# Editing a minibinder against ErpA

The target is the iron-sulfur cluster insertion protein ErpA from Alphaproteobacteria, possibly a single domain of it: MTTQDGIIVTQDAAVRIGQIMAAEHGDPGAGRLRIVVTGGGCSGFQYHFKVDEGPEEGDIEIIVDGAKVVIDDISLQYLNGSTLRFIQNLEGSYFTLDNPNATSSCGCGTSFAV

The starting design is a 76-residue minibinder: DIRFNYFGIFDSEEEFEEAVERAKEEFAKLAKEKGANLQIMKLKYKDDDGNYYYKAAVLLTKDGKPYAYQEFRLRN

The predicted pose of the binder on its target:
Amino acid sequence: MTTQDGIIVTQDAAVRIGQIMAAEHGDPGAGRLRIVVTGGGCSGFQYHFKVDEGPEEGDIEIIVDGAKVVIDDISLQYLNGSTLRFIQNLEGSYFTLDNPNATSSCGCGTSFAV
Amino acid sequence: DIRFNYFGIFDSEEEFEEAVERAKEEFAKLAKEKGANLQIMKLKYKDDDGNYYYKAAVLLTKDGKPYAYQEFRLRN
Repeated sequence: MTTQDGIIVTQDAAVRIGQIMAAEHGDPGAGRLRIVVTGGGCSGFQYHFKVDEGPEEGDIEIIVDGAKVVIDDISLQYLNGSTLRFIQNLEGSYFTLDNPNATSSCGCGTSFAV
Repeated sequence: DIRFNYFGIFDSEEEFEEAVERAKEEFAKLAKEKGANLQIMKLKYKDDDGNYYYKAAVLLTKDGKPYAYQEFRLRN
């Protein structure tokens, strides 16, 4: 069964979000990681990560171990069923979305097509 | 394995919040017992008729896959 009303946030992603919010707000639970889908990019859509204050009307808010993610209803239509991961390797550390609905991705890692 | 799907609609914000908190506690215990991750989801939305709904859900995942799910709605 897949969840139709959100994304899965991995433990590694939740830990990193808490670290970011502790640095930004002094409290790992005080802010939100907002994920936004916009038009553009190599494959027609992009997603972006930013720090935000809280959910707005129509947003889904996802909470894992006190870490919080928000997604607006339009962006969720493209991301529903995705998994938010945090990747750490020799080239860097970054969030990524593993989106089973994507039909292609750009080499930059932030673009997709549906 | 999906343990169950549960869907409750509440007319009282107090009863809605109590049900959500009970589910969070029960799912937290189950998550610890099974080595699963607990995820809470919250949403406020407006339907085509202009009615507001508050929706909450508790989700357990294991190995990146859904394991158990419970959903609640507050009717306004």

The site comprises the target's strand from Ile60 to Val64, the acidic loop leading into it, the stretch from Asp5 to Gln11, and a few neighbors. The binder's second strand lies alongside, with Ile40, Lys42 and Lys44 forming backbone hydrogen bonds to target Ile63, Glu61 and Gly58, respectively.

All structures here are modelled, and every statement about binding is a prediction drawn from those models, not a measurement. Each mutant is made from, and compared with, the best design up to that point, called the template. Edits always refer to binder residues.

## 1. Gln39Met and Ile40Ala

Predicted affinity for the target after Gln39Met and Ile40Ala: reduced. In the template, Gln39 hydrogen-bonds to the backbone of target Ile7 and Val9 and rests against Ile62 and Val64. Methionine cannot replace those bonds, and alanine favors strands less than isoleucine does. Either could explain why the mutant has no reliable placement on the target.

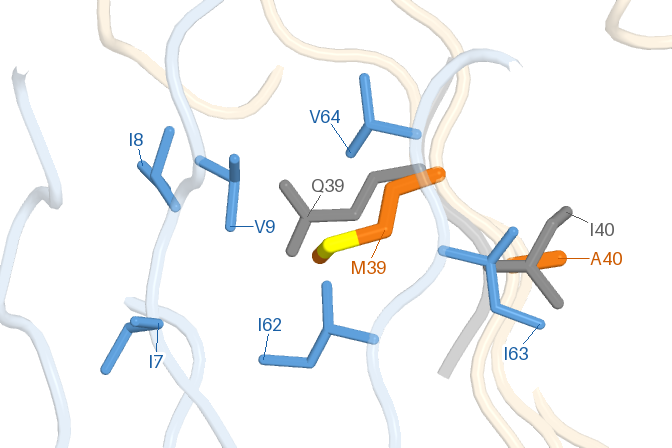
Gln39Met and Ile40Ala overlaid on the template's pose near target Ile7, Val9 and Ile63, with old side chains gray, new ones orange and target residues blue. Each close-up shows one of several predicted models, with close polar atoms joined by dashes; the description keeps to bonds found in a majority of the models.

## 2. Tyr52His and Glu71His

Tyr52His and Glu71His in the binder: likely a much poorer binder than the template. Tyr52 only grazes target Glu57, and Glu71 has no consistent partner on the target, yet the modelled complex becomes uncertain. The contacts do not explain this, and the two edits cannot be separated.

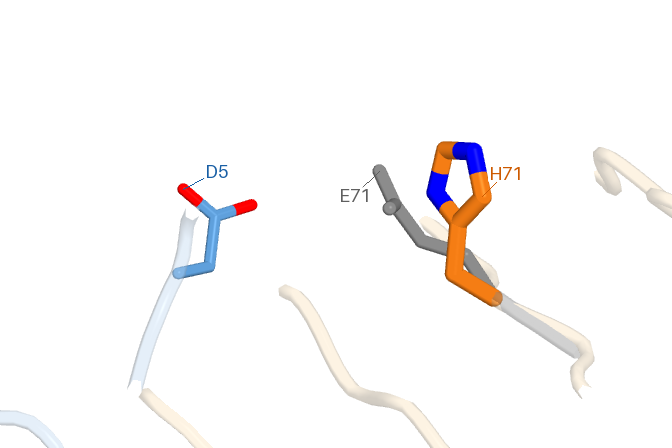
Glu71His overlaid on the template's pose, with target Asp5.

## 3. Lys42Arg and Glu71Gln

After Lys42Arg and Glu71Gln, the predicted affinity is lower. Lys42 pairs its backbone with target Glu61 and lays its side chain against Ile63. Arginine keeps the positive charge, while glutamine removes a negative one away from the contacts. The mutant finds no dependable binding position, for reasons these modest changes leave unclear.

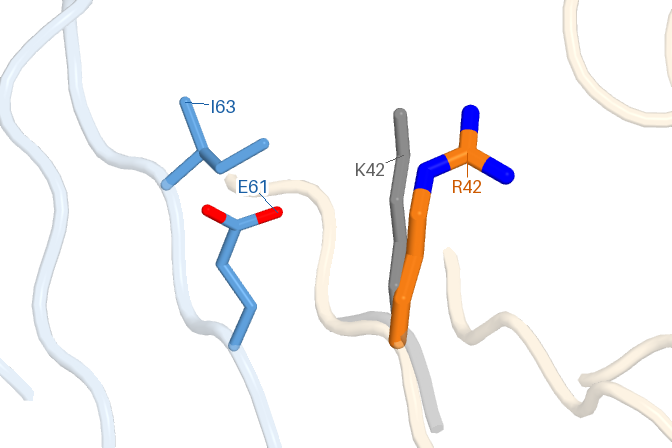
Lys42Arg overlaid on the template's pose, with target Glu61 and Ile63.

## 4. Gln39Ser and Gly64Asp

Predicted affinity after Gln39Ser and Gly64Asp: greatly reduced, with no trustworthy docking. Serine is probably too short to reach the backbone of target Ile7 and Val9 as glutamine does. Binder Gly64, in a loop, brushes target Ile8, so aspartate may put a charge beside a hydrophobic group while restricting the loop. Either edit could be responsible.

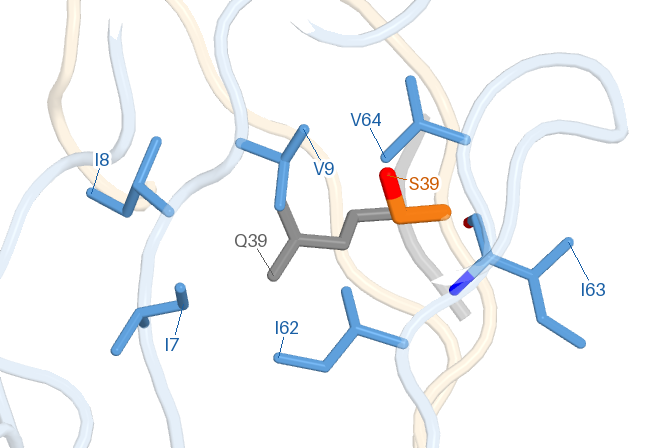
Gln39Ser overlaid on the template's pose, with target Ile7, Val9, Ile62 and Val64.

## 5. Ile40Phe

Ile40Phe in the binder: likely a poorer binder than the template. Ile40 meets target Ile63 through its backbone, which phenylalanine could also do, but the mutant's position is unresolved. Perhaps the compact, β-branched isoleucine supports the pairing strand better than an aromatic ring does.

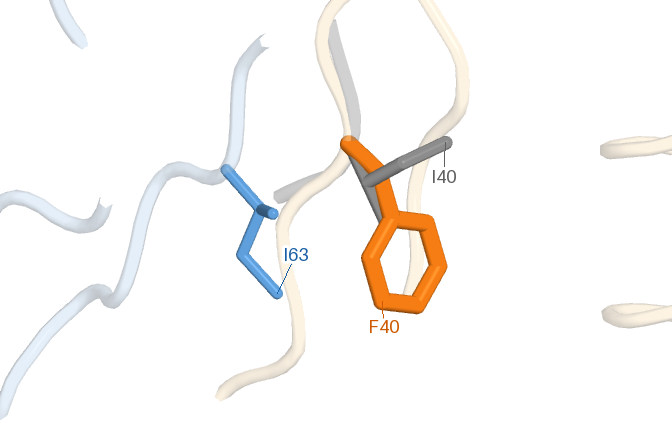
Ile40Phe overlaid on the template's pose, with target Ile63.

## 6. Lys44His

After Lys44His, the predicted affinity is about the same. Histidine keeps the backbone hydrogen bond that lysine makes with target Gly58, at the end of the paired strand. A bond between main chains can survive a side-chain swap, and here the lysine's charge seems to add little. The template keeps Lys44.

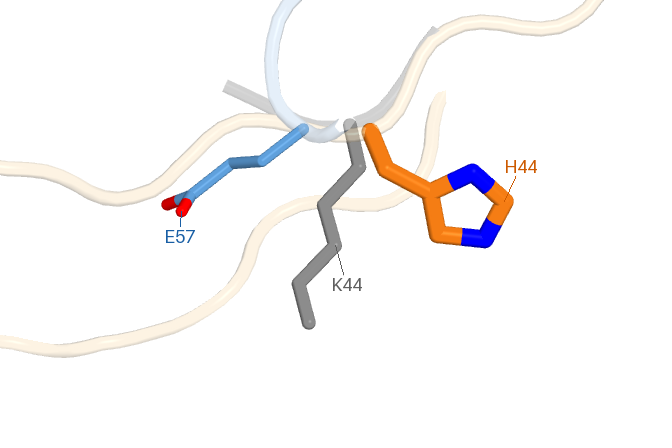
Lys44His, with target Glu57.

## 7. Lys55Asn

Predicted affinity after Lys55Asn: greatly reduced. Lys55, on the binder's third strand, forms a salt bridge with target Asp5. Asparagine is shorter and neutral, and the mutant has no settled position. A plausible reading is that this particular template depends on the bridge, since nothing else in it pairs with Asp5.

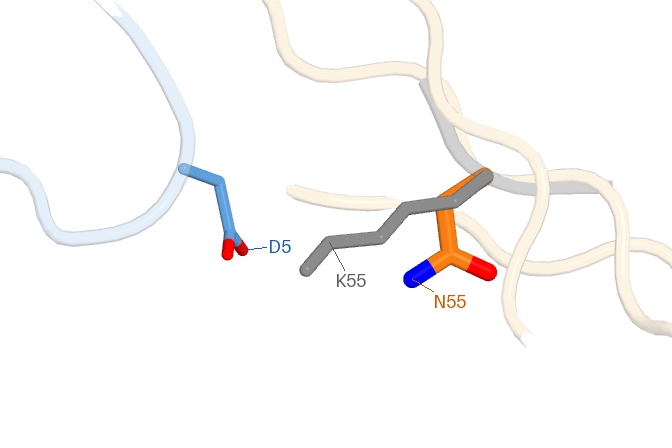
Lys55Asn overlaid on the template's pose, with target Asp5.

## 8. Tyr52Asp

Tyr52Asp in the binder: likely a poorer binder than the template, with an uncertain placement. Tyrosine makes only glancing contact with target Glu57, which aspartate might repel. However, the histidine in mutant 2 also accompanies a decline, so losing the tyrosine's support for the binder's own sheet is another possibility.

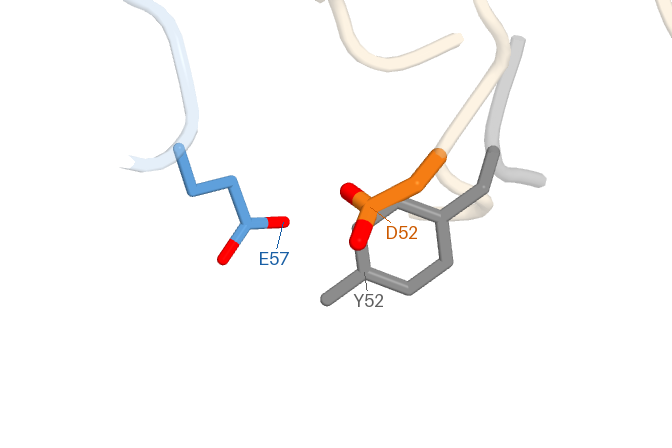
Tyr52Asp overlaid on the template's pose, with target Glu57.

## 9. Ile2Gln and Thr61Met

After Ile2Gln and Thr61Met, the predicted affinity is much lower, and the model cannot place the binder with confidence. Thr61, on the third strand, sits against target Ile8, where a longer methionine might crowd the fit. Ile2 has no regular contact with the target. This mutant alone cannot apportion the loss.

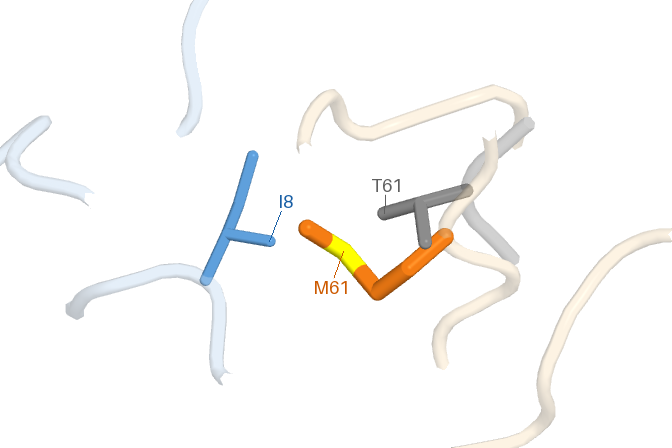
Thr61Met overlaid on the template's pose, with target Ile8.

## 10. Glu71Tyr

Predicted affinity after Glu71Tyr: greatly reduced. Glu71, on the fourth strand, has no target contact to lose, yet the mutant lacks a reliable docking. Together with the histidine in mutant 2, this suggests that rings fit poorly here, though the contacts do not show why.

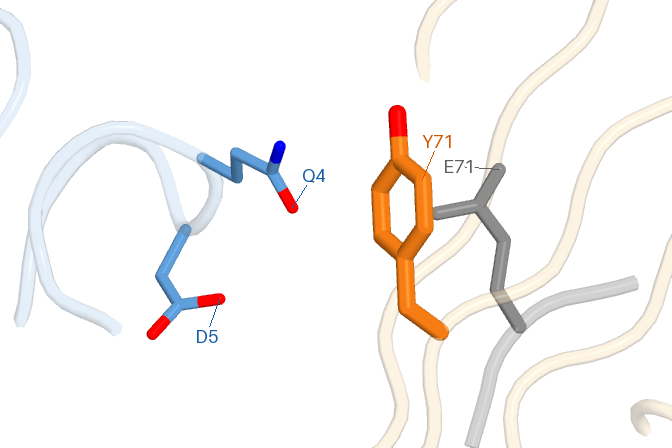
Glu71Tyr, with target Gln4 and Asp5.

## 11. Ile40Lys, Leu59Ala and Pro66Ala

Ile40Lys, Leu59Ala and Pro66Ala in the binder: likely a much poorer binder than the template. Ile40 pairs with target Ile63, Pro66 leans on target Ile8, and Leu59 makes no consistent contact. All three edits remove hydrophobic surface, which could loosen the fold or the interface. No dependable complex emerges, and no single edit can be blamed.

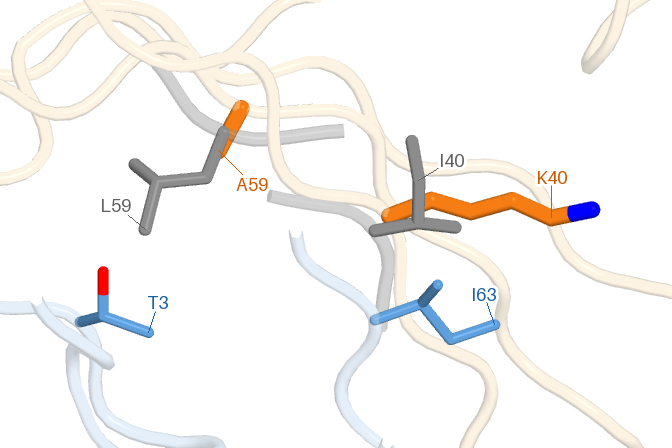
Ile40Lys and Leu59Ala overlaid on the template's pose, with target Thr3 and Ile63.

## 12. Leu43Arg

After Leu43Arg, the predicted affinity is higher. Leucine, on the pairing strand, merely lies against target Gly58. Arginine hydrogen-bonds to that residue's backbone, contacts Ile60, and forms salt bridges with target Asp5 and Asp73. Its long aliphatic stem and charged tip appear well matched to a hydrophobic spot ringed by acids. Binder Met41 and Tyr69 also gain contact with target Gln4. This mutant becomes the template.

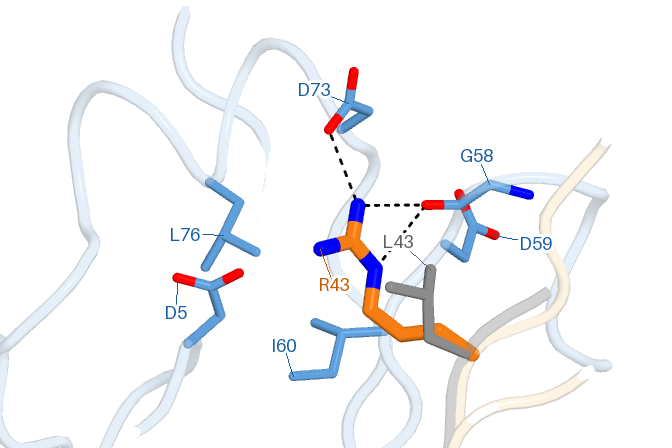
Leu43Arg, with target Asp5, Gly58, Ile60 and Asp73.

## 13. Pro66Val

Predicted affinity after Pro66Val: improved. In the current template, proline touches target Met1 and Ile8. Valine keeps only Ile8, and binder Met41 and Tyr69 lose target Gln4, so added contact does not explain the gain. Valine may suit the fourth strand better, being β-branched and having the backbone NH that proline lacks. The edit is carried forward.

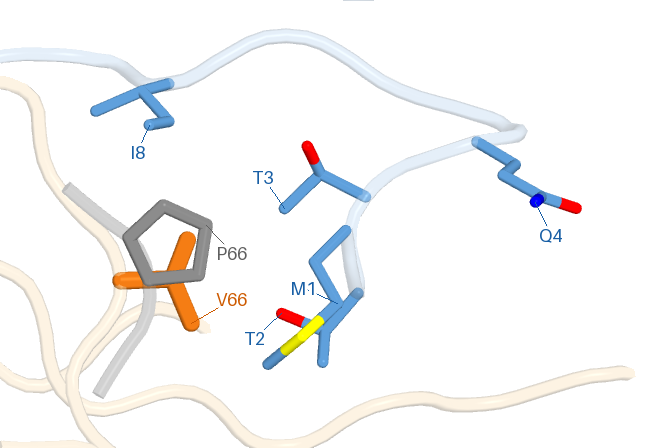
Pro66Val, with target Met1, Gln4 and Ile8.

## 14. Ile2Gln

Ile2Gln in the binder: likely a much poorer binder than the template. This loop residue makes no lasting contact with the target, yet the edit alone leaves the docking uncertain. The isoleucine may help hold the binder's own structure together. The result also means that Thr61Met need not be the cause in mutant 9.

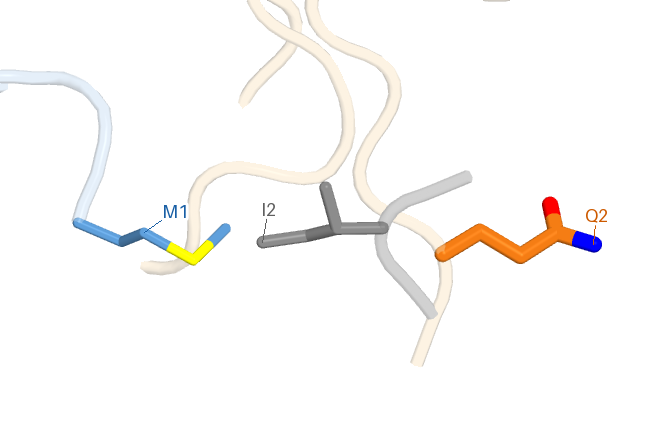
Ile2Gln overlaid on the template's pose, with target Met1.

## 15. Ile2Ala, Arg43Leu and Val66Pro

After Ile2Ala, Arg43Leu and Val66Pro, the predicted affinity is much lower. Leu43 keeps only a contact with target Gly58, giving up arginine's hydrogen bond there, its contacts with Asp59 and Ile60, and its salt bridge to Asp73. Pro66 still meets target Ile8, and Ala2 stays clear of the target. Undoing two favorable edits probably explains some of the loss, leaving the share of Ile2Ala unknown.

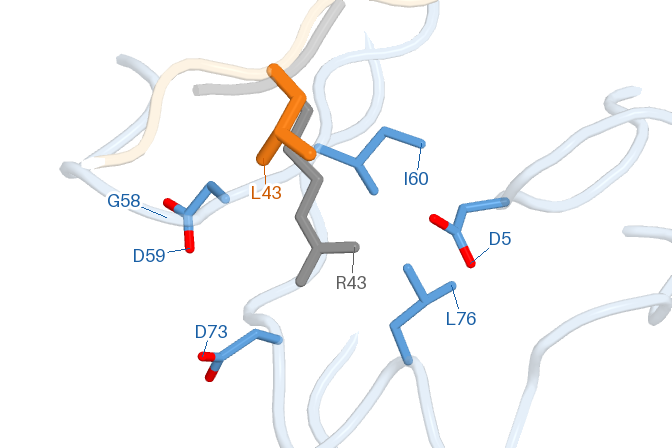
Arg43Leu, with target Gly58, Asp59, Ile60 and Asp73.

## 16. Lys42Arg and Lys44Gln

Predicted affinity after Lys42Arg and Lys44Gln: essentially unchanged. Both backbone bonds, to target Glu61 and Gly58, survive. Position 42 loses its contact with target Ile63, and binder Arg43 loses its bridge to target Asp73, with little net effect. The main chain seems to do most of the work at both edited positions. Neither edit is kept.

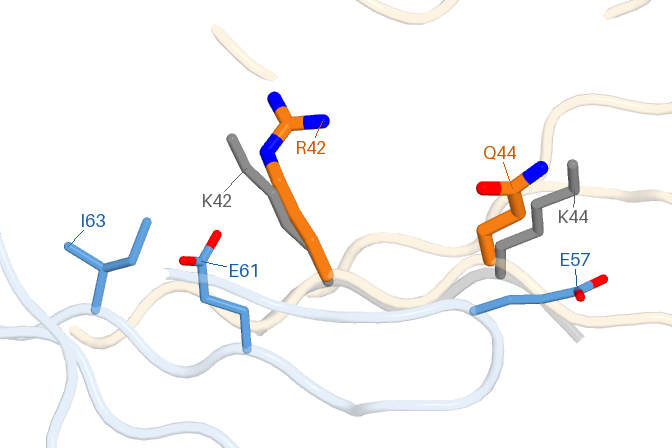
Lys42Arg and Lys44Gln, with target Glu57, Glu61 and Ile63.

## 17. Glu13Arg and Asn37Leu

Glu13Arg and Asn37Leu in the binder: likely a better binder than the template. Asn37, early in the pairing strand, only skims target Gln11. Leucine nestles against target Thr10, Gln11 and Val64, extending the nonpolar contact, and binder Tyr69 regains target Gln4. Position 13, in the first helix, contacts the target in neither form. Leucine offers the more direct explanation, although it is not tested alone. Both edits are carried forward.

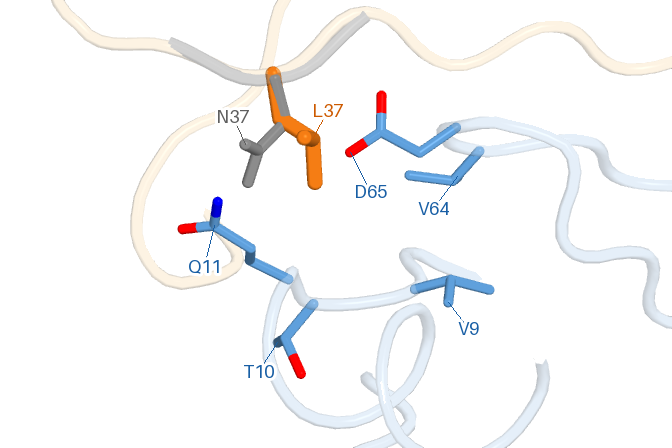
Asn37Leu, with target Thr10, Gln11 and Val64.

## 18. Lys46Arg, Lys55Asp and Glu71Gln

After Lys46Arg, Lys55Asp and Glu71Gln, the predicted affinity is higher. Lys46, on the second strand, hardly reaches target Glu57, whereas arginine forms a salt bridge with it. Asp55 gives up lysine's bridge to target Asp5, and position 71 still has no regular target contact. Unlike mutant 7, this design has Arg43 to pair with Asp5, which may make Lys55 dispensable. The gain belongs to the three edits together, and all are kept.

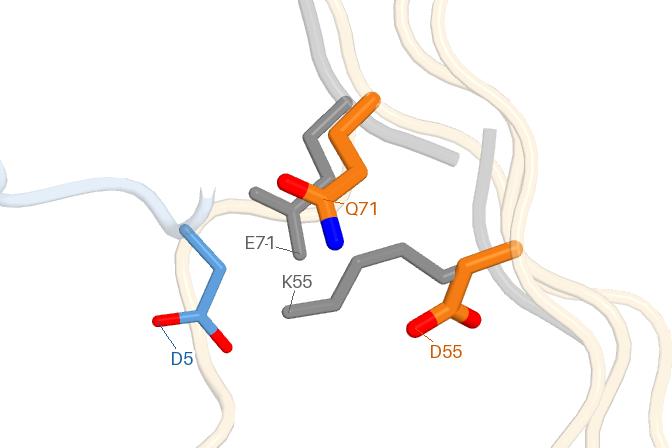
Lys55Asp and Glu71Gln, with target Asp5.

## What the predictions favor

Mutant 18 is the best design overall, with a confidently modelled interface and far better predicted binding than the start. It carries Glu13Arg, Asn37Leu, Leu43Arg, Lys46Arg, Lys55Asp, Pro66Val and Glu71Gln.

Its sequence is: DIRFNYFGIFDSREEFEEAVERAKEEFAKLAKEKGALLQIMKRKYRDDDGNYYYDAAVLLTKDGKVYAYQQFRLRN

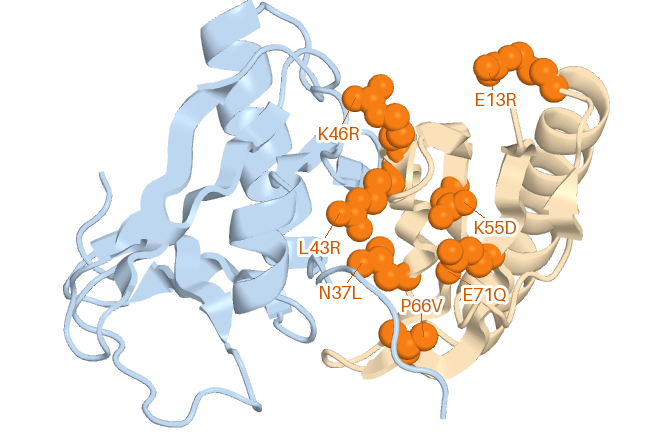
The final complex, with the target pale blue, the binder pale orange, and side chains that differ from the start as orange spheres.

The predictions favor a binder that pairs one strand with the target's, through backbone bonds from positions 40, 42 and 44 to target Ile63, Glu61 and Gly58. Position 44 accepts several polar side chains, and 42 can accept arginine, but every mutant that replaces Ile40 fares worse. Gln39 appears to pin the backbone of target Ile7 and Val9.

Against the target's nonpolar surface, the models favor Leu37 by Thr10 and Val64, Met41 over Ile60 and Ile62, and compact, branched Thr61 and Val66 against Ile8. Toward its acids, they favor long, positive side chains: Arg43 reaching Asp5 and the Gly58 backbone, supported by a single-edit test, and Arg46 reaching Glu57, tested only in combination.

The computed results argue against leaving target Asp5 without a positive partner, putting a ring at binder position 71, or replacing binder Ile2 or Tyr52, even though these last positions make little or no contact with the target.